The target was thiamine biosynthesis protein ThiS from Gemmatimonadota: MGLGRSGGGGPEDPGGVTEAMKDETIDITVNGKQRAVPRDASLLELLQSLELDPRAVVVEHNRAIVRRPALGRVKVAAGDAVELVHFVGGG

The starting binder was a 120-residue nanobody: EVQLLESGGGEVQPGGSLRLSCAASGFTFSRSYMSWYRQAPGKQREWVSVISRRGQTIYAESVKGRFTISRDNAKNTLYLQMSSLRAEDTAVYYCARNPIRGGPQAEASWGQGTLVTVKP

The site on ThiS comprised strand residues Val57, Val58, Glu60 and Glu83 through His86, with loop residues Asn31, Leu52, Arg63, Ala64, Ile65, Arg67, Phe87 and Val88. Numbering is sequential along each chain and follows no antibody scheme. All structures and binding outcomes here were computed, and none was measured. Each round tested substitutions on the incumbent, the best design so far.

## Round 1: Y33L+R54W

Binder Tyr33 in CDR1 became leucine, and Arg54 in CDR2 became tryptophan. Neither had assignable contacts, because the starting design could not be placed reliably on ThiS. Edited this way, the binder was predicted to bind less strongly. It also lacked a reliable pose, leaving no structural explanation.

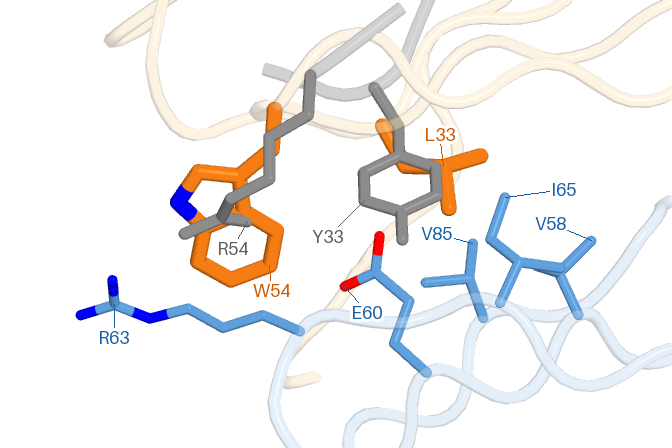
Y33L+R54W with target Val58, Glu60, Arg63, Ile65 and Val85; close-ups show old side chains in gray, new ones in orange and target residues in blue. Dashes in these pictures mark polar contacts in a single prediction; some don't hold up in repeat predictions, and the text doesn't count them.

## Round 2: Q56S+I100P

This pair shortened binder Gln56 in CDR2 and replaced Ile100 in CDR3 with proline, both at positions without known partners. On this prediction, the pair would make binding weaker. The pose remained uncertain, and the effects of a shorter side chain and a restricted backbone could not be separated.

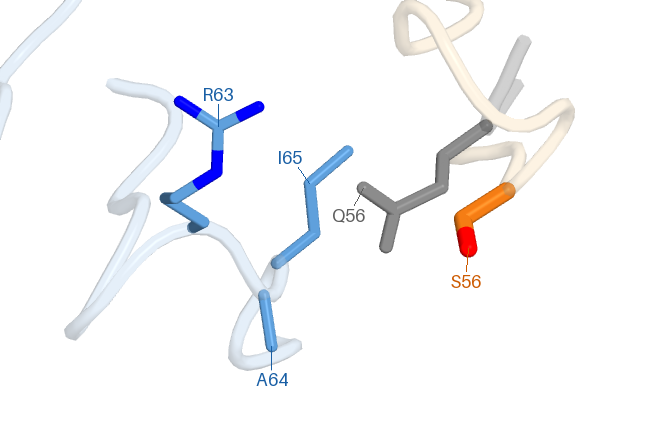
Q56S with target Arg63, Ala64 and Ile65.

## Round 3: Y33A+S52H

The binder lost the ring of Tyr33 and gained an imidazole in place of Ser52 in CDR2. The predicted effect was weaker binding. Neither version had a dependable interface from which to read a cause.

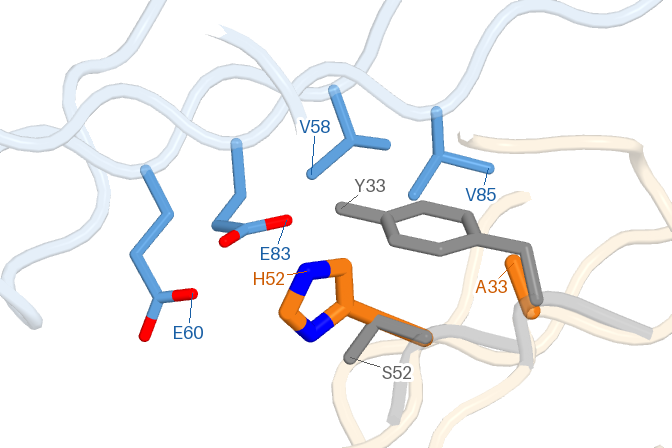
Y33A+S52H with target Val58, Glu60, Glu83 and Val85, the old binder overlaid on the new pose.

## Round 4: S52Q

Binder Ser52, whose contacts were undefined, became the longer, still polar glutamine. The resulting complex was predicted to be looser than the incumbent's. Both larger residues tried here had now fared poorly, although without a trustworthy pose, crowding was only a guess.

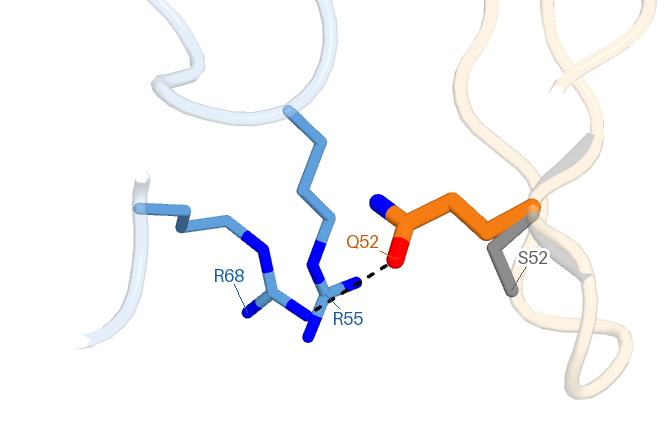
S52Q with target Arg55 and Arg68, the old binder overlaid on the new pose.

## Round 5: Y33A

Binder Tyr33 was cut back to alanine, this time alone. The variant was predicted to bind worse. No contacts could be assigned, but the isolated substitution suggested that the tyrosine's ring, its hydroxyl or both contributed something.

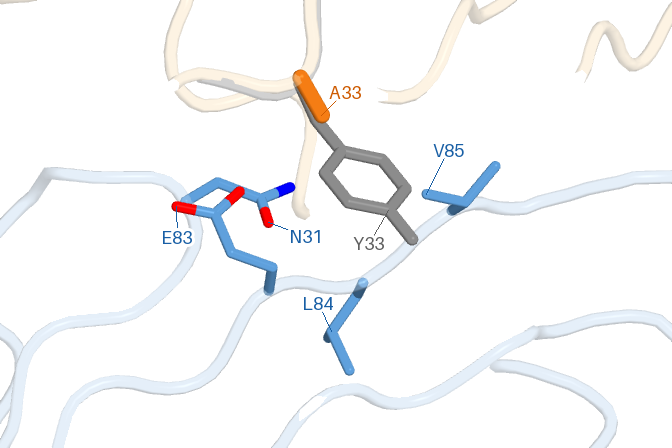
Y33A with target Asn31, Glu83, Leu84 and Val85, the old binder overlaid on the new pose.

## Round 6: V50W+N98W

Tryptophan replaced both binder Val50 in CDR2 and Asn98 in CDR3, neither of which had established partners. With these substitutions, the binder was expected to hold the target less strongly. The added aromatic surface produced no convincing pose.

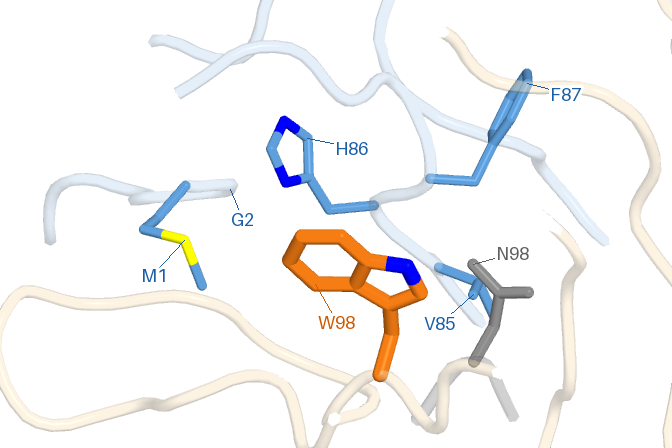
N98W with target Met1, Gly2, Val85, His86 and Phe87.

## Round 7: Y33A+R101Y

Alanine at binder position 33 was paired with tyrosine in place of Arg101, a CDR3 residue with no defined contacts. By the prediction, this would weaken binding. Placement stayed uncertain, and since Y33A had lost ground alone, the round said little about Tyr101.

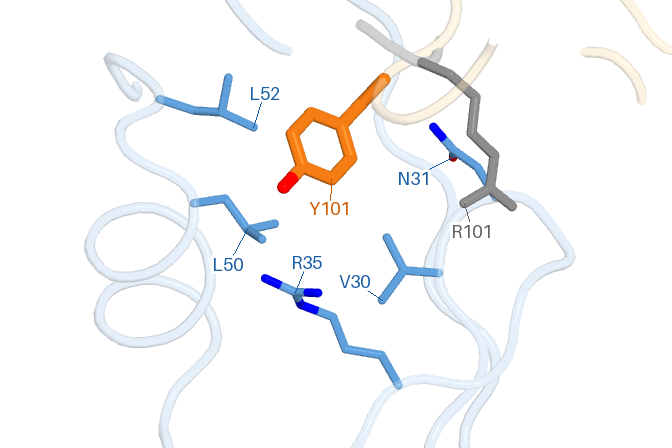
R101Y with target Val30, Asn31, Arg35, Leu50 and Leu52, the old binder overlaid on the new pose.

## Round 8: Y33D+R101S

Binder Tyr33 became aspartate and Arg101 became serine, reducing bulk and shifting the charge toward negative. The expected effect was weaker binding. There was again no reliable pose to interpret, and the starting design remained the incumbent.

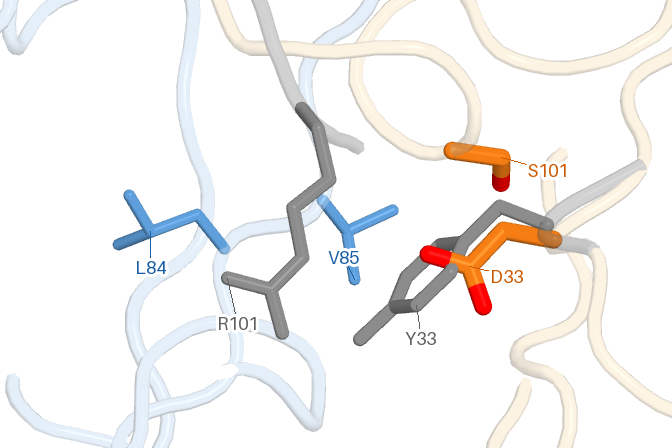
Y33D+R101S with target Leu84 and Val85, the old binder overlaid on the new pose.

## Round 9: R101I

Binder Arg101, still without assignable partners, became isoleucine while Tyr33 stayed in place. This complex was modelled as tighter than the incumbent's, and R101I was carried forward.

A credible pose now emerged. Ile101 lay against target Leu52, Val57, Leu84, Val85 and His86, and its backbone hydrogen-bonded to target Asn31 and to the backbone of Leu84. This largely hydrophobic patch probably suited a branched aliphatic side chain better than arginine, whose charge is costly to bury.

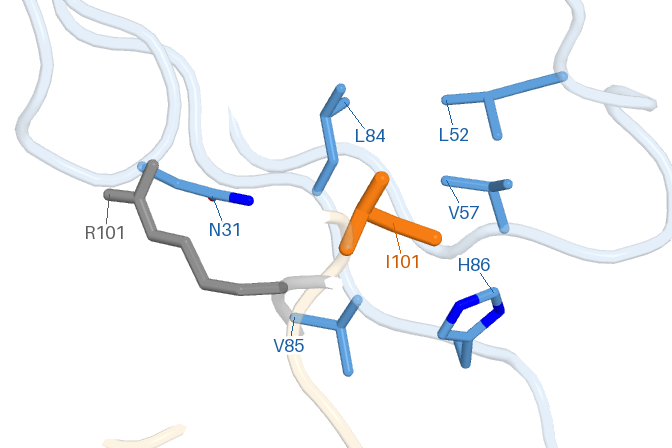
R101I with target Asn31, Leu52, Val57, Leu84, Val85 and His86, the old binder overlaid on the new pose.

## Round 10: Y33N+I100T

Small polar residues replaced binder Tyr33 and Ile100. The tyrosine had rested on target Val58 and Val85 and hydrogen-bonded to Glu60, while the isoleucine had touched target Asn31. The variant was predicted to bind far worse.

It could no longer be placed with confidence. Asparagine probably could not cover the valines and reach the glutamate as tyrosine had, though Thr100 may have shared the blame.

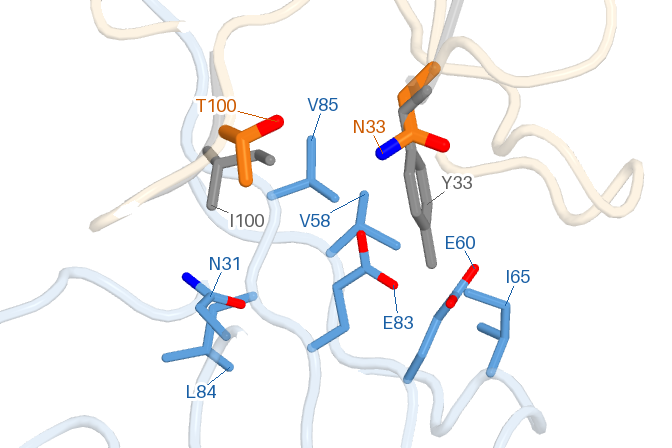
Y33N+I100T with target Asn31, Val58, Glu60, Ile65, Glu83, Leu84 and Val85.

## Round 11: I58V

Binder Ile58 in CDR2, which sat against target Ile65, was shortened by one carbon. So edited, the binder was expected to bind about as strongly, and the incumbent stayed.

The valine kept that contact and also met target Arg67. Elsewhere, binder Tyr33 gained a hydrogen bond to target Glu83, while binder Gln56 lost its bond to the backbone of target Ile65. These changes may have roughly cancelled.

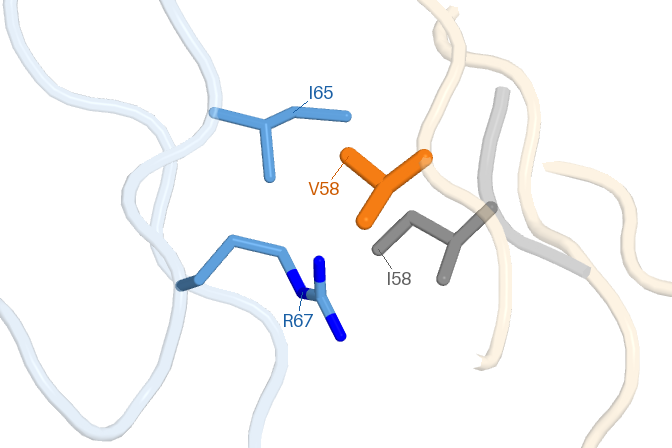
I58V with target Ile65 and Arg67.

## Round 12: Y33L+I100Q

Leucine replaced binder Tyr33, the partner of target Val58, Glu60 and Val85, and glutamine replaced binder Ile100 beside target Asn31. On this prediction, the pair would make binding much weaker.

The pose became unreliable again. Leucine is hydrophobic but has no hydroxyl to offer Glu60, a plausible cost that could not be separated from the change at position 100.

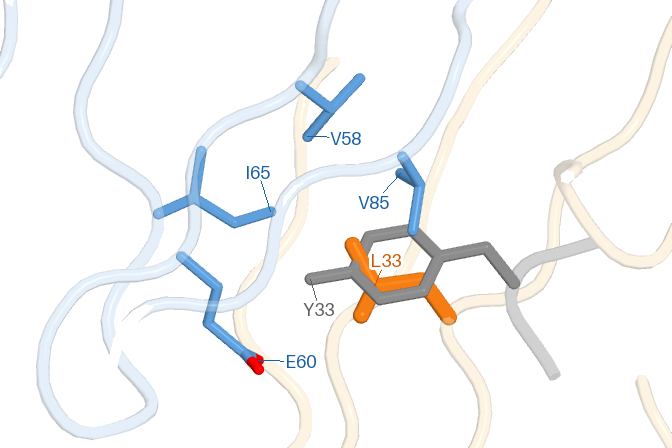
Y33L with target Val58, Glu60, Ile65 and Val85.

## Round 13: R53K+A108Y

Binder Arg53 in CDR2, salt-bridged to target Glu83, became lysine. Binder Ala108 in CDR3, in contact with target Val88, became tyrosine. The predicted effect was stronger binding, and both substitutions were kept.

Lys53 preserved the salt bridge, while Tyr108 leaned on Val88 and added a hydrogen bond to its backbone. That bond and the larger side chain offered a possible explanation, but neither substitution was tested alone.

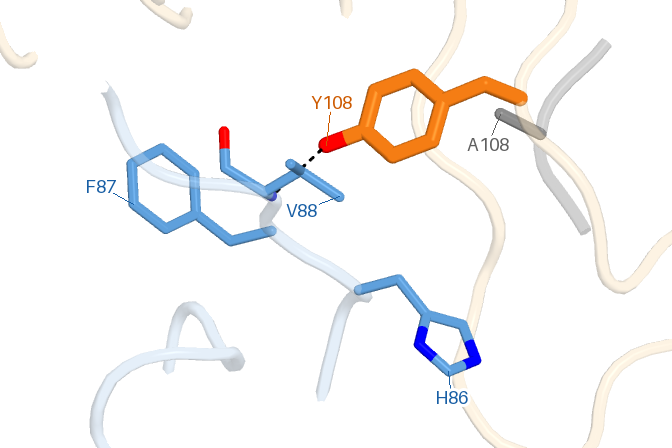
A108Y with target His86, Phe87 and Val88.

## Round 14: I100P+Y108V

Binder Ile100, against target Asn31, became proline, and binder Tyr108, packed against and hydrogen-bonded to target Val88, became valine. The complex was expected to be tighter than the incumbent's, and this pair was carried forward.

Val108 gave up the hydrogen bond but contacted target His86, Phe87 and Val88. Pro100 only grazed target Asn31 and Leu84 through His86. Binder Tyr33 gained packing against target Glu60, as did binder Trp110 against Val88, and the backbone of binder Ala106 hydrogen-bonded to His86.

Proline may have steadied CDR3 while valine let it settle closer, though their shares were unresolved. I100P had been in a losing pair in round 2, so any benefit from it may have depended on the surrounding sequence.

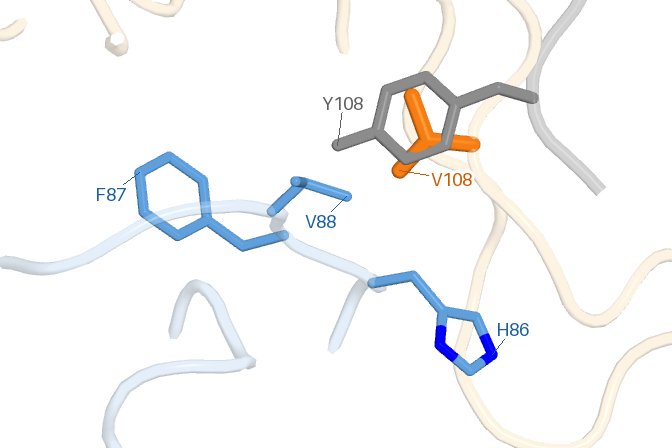
Y108V with target His86, Phe87 and Val88.

## Round 15: K53H+R54K

Histidine replaced binder Lys53, which had paired with target Glu83. Lysine replaced binder Arg54, which had formed a salt bridge with target Glu60 and lain against the like-charged target Arg63. The variant was predicted to bind worse.

Both salt bridges disappeared. His53 only brushed Glu60, and Lys54 remained near Arg63 without packing against it. A mostly neutral histidine and an uncompensated repulsion probably suited this surface poorly.

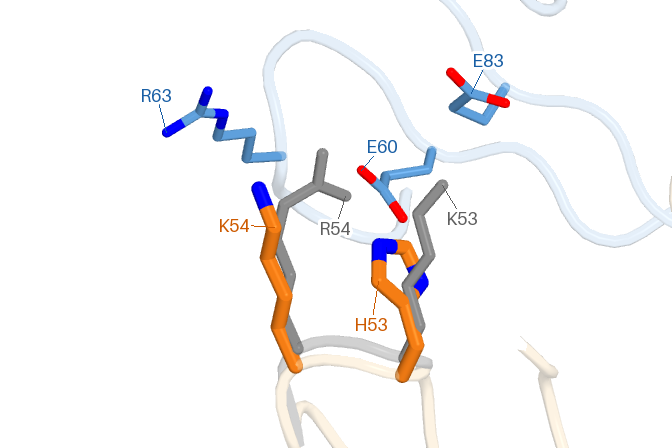
K53H+R54K with target Glu60, Arg63 and Glu83.

## Round 16: Y33L+P100Y

Binder Tyr33, which covered target Val58, Glu60, Ile65 and Val85 and hydrogen-bonded to Glu60, became leucine. The lightly engaged binder Pro100 became tyrosine. With these substitutions, the binder was predicted to bind less strongly.

Leu33 retained only the valines, while Tyr100 met target Glu83 and Val85. Binder Ser52 picked up target Ile65, but binder Arg54 lost its salt bridge, and binder Asn98 and Val108 lost packing against target Val85 and His86, respectively. The new contacts apparently did not repay these scattered losses.

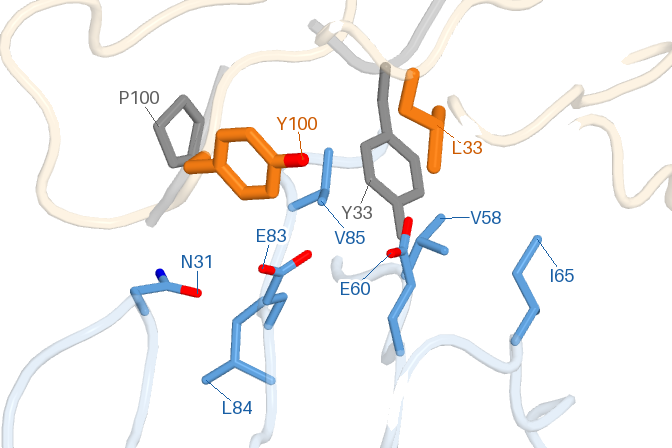
Y33L+P100Y with target Asn31, Val58, Glu60, Ile65, Glu83, Leu84 and Val85.

## Round 17: Y33M+P100K

From the same contacts, binder Tyr33 became methionine and Pro100 became lysine. On this prediction, binding would be weaker.

Met33 reached target Val58, Glu60 and Val85 but lost Ile65 and the hydrogen bond. Lys100 formed a salt bridge with target Glu83, while binder Asn98 again lost its packing against Val85. The added charge pair seemingly could not compensate for losing the phenol, the proline's rigidity or both.

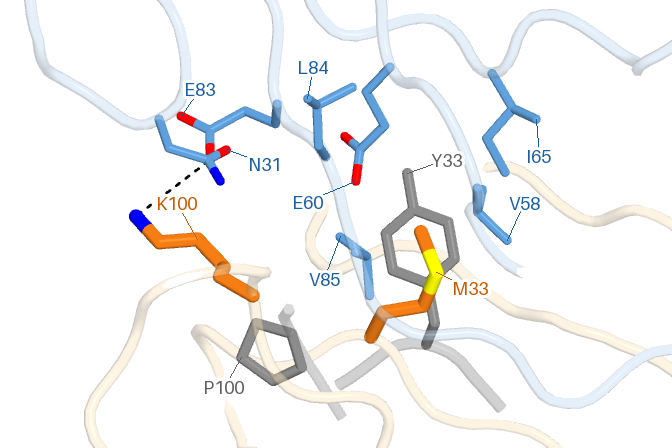
Y33M+P100K with target Asn31, Val58, Glu60, Ile65, Glu83, Leu84 and Val85.

## The final design

The best design came from round 14 and differed from the start by R53K+I100P+R101I+A108V. It was predicted to bind far better than the starting nanobody, with moderate confidence in the modelled interface.

Its sequence was: EVQLLESGGGEVQPGGSLRLSCAASGFTFSRSYMSWYRQAPGKQREWVSVISKRGQTIYAESVKGRFTISRDNAKNTLYLQMSSLRAEDTAVYYCARNPPIGGPQAEVSWGQGTLVTVKP

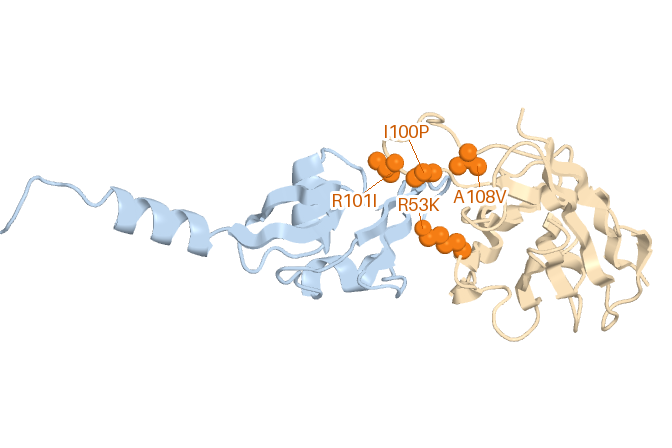
The final complex, with the target pale blue, the binder pale orange and side chains that differ from the start as orange spheres.

## What the predictions favored

The clearest preference was for a branched hydrophobic residue at binder position 101, facing target Leu52, Leu84 and Val85. R101I was the only improvement traced to a single substitution. CDR3 also engaged the target's backbone, with binder Ile101 hydrogen-bonding to Leu84, and binder Asn98 and Pro99 to His86. Pro100 and Val108 were favored as a pair, the valine covering target His86 through Val88. Binder framework residues Tyr37 and Trp110 met target Val88, and binder Trp47 met Phe87, although these aromatics were never varied.

At binder position 33, the predictions favored tyrosine, whose ring covered target Val58, Ile65 and Val85 while it hydrogen-bonded to Glu60. In CDR2 they favored positive side chains, with binder Lys53 opposite target Glu83 and binder Arg54 opposite Glu60. Binder position 58 accepted isoleucine or valine about equally.

The predictions argued against arginine at binder position 101, against giving up the CDR2 salt bridges, and against replacing Tyr33. Every design without that tyrosine was predicted to bind worse than its incumbent, though only alanine was tested there alone.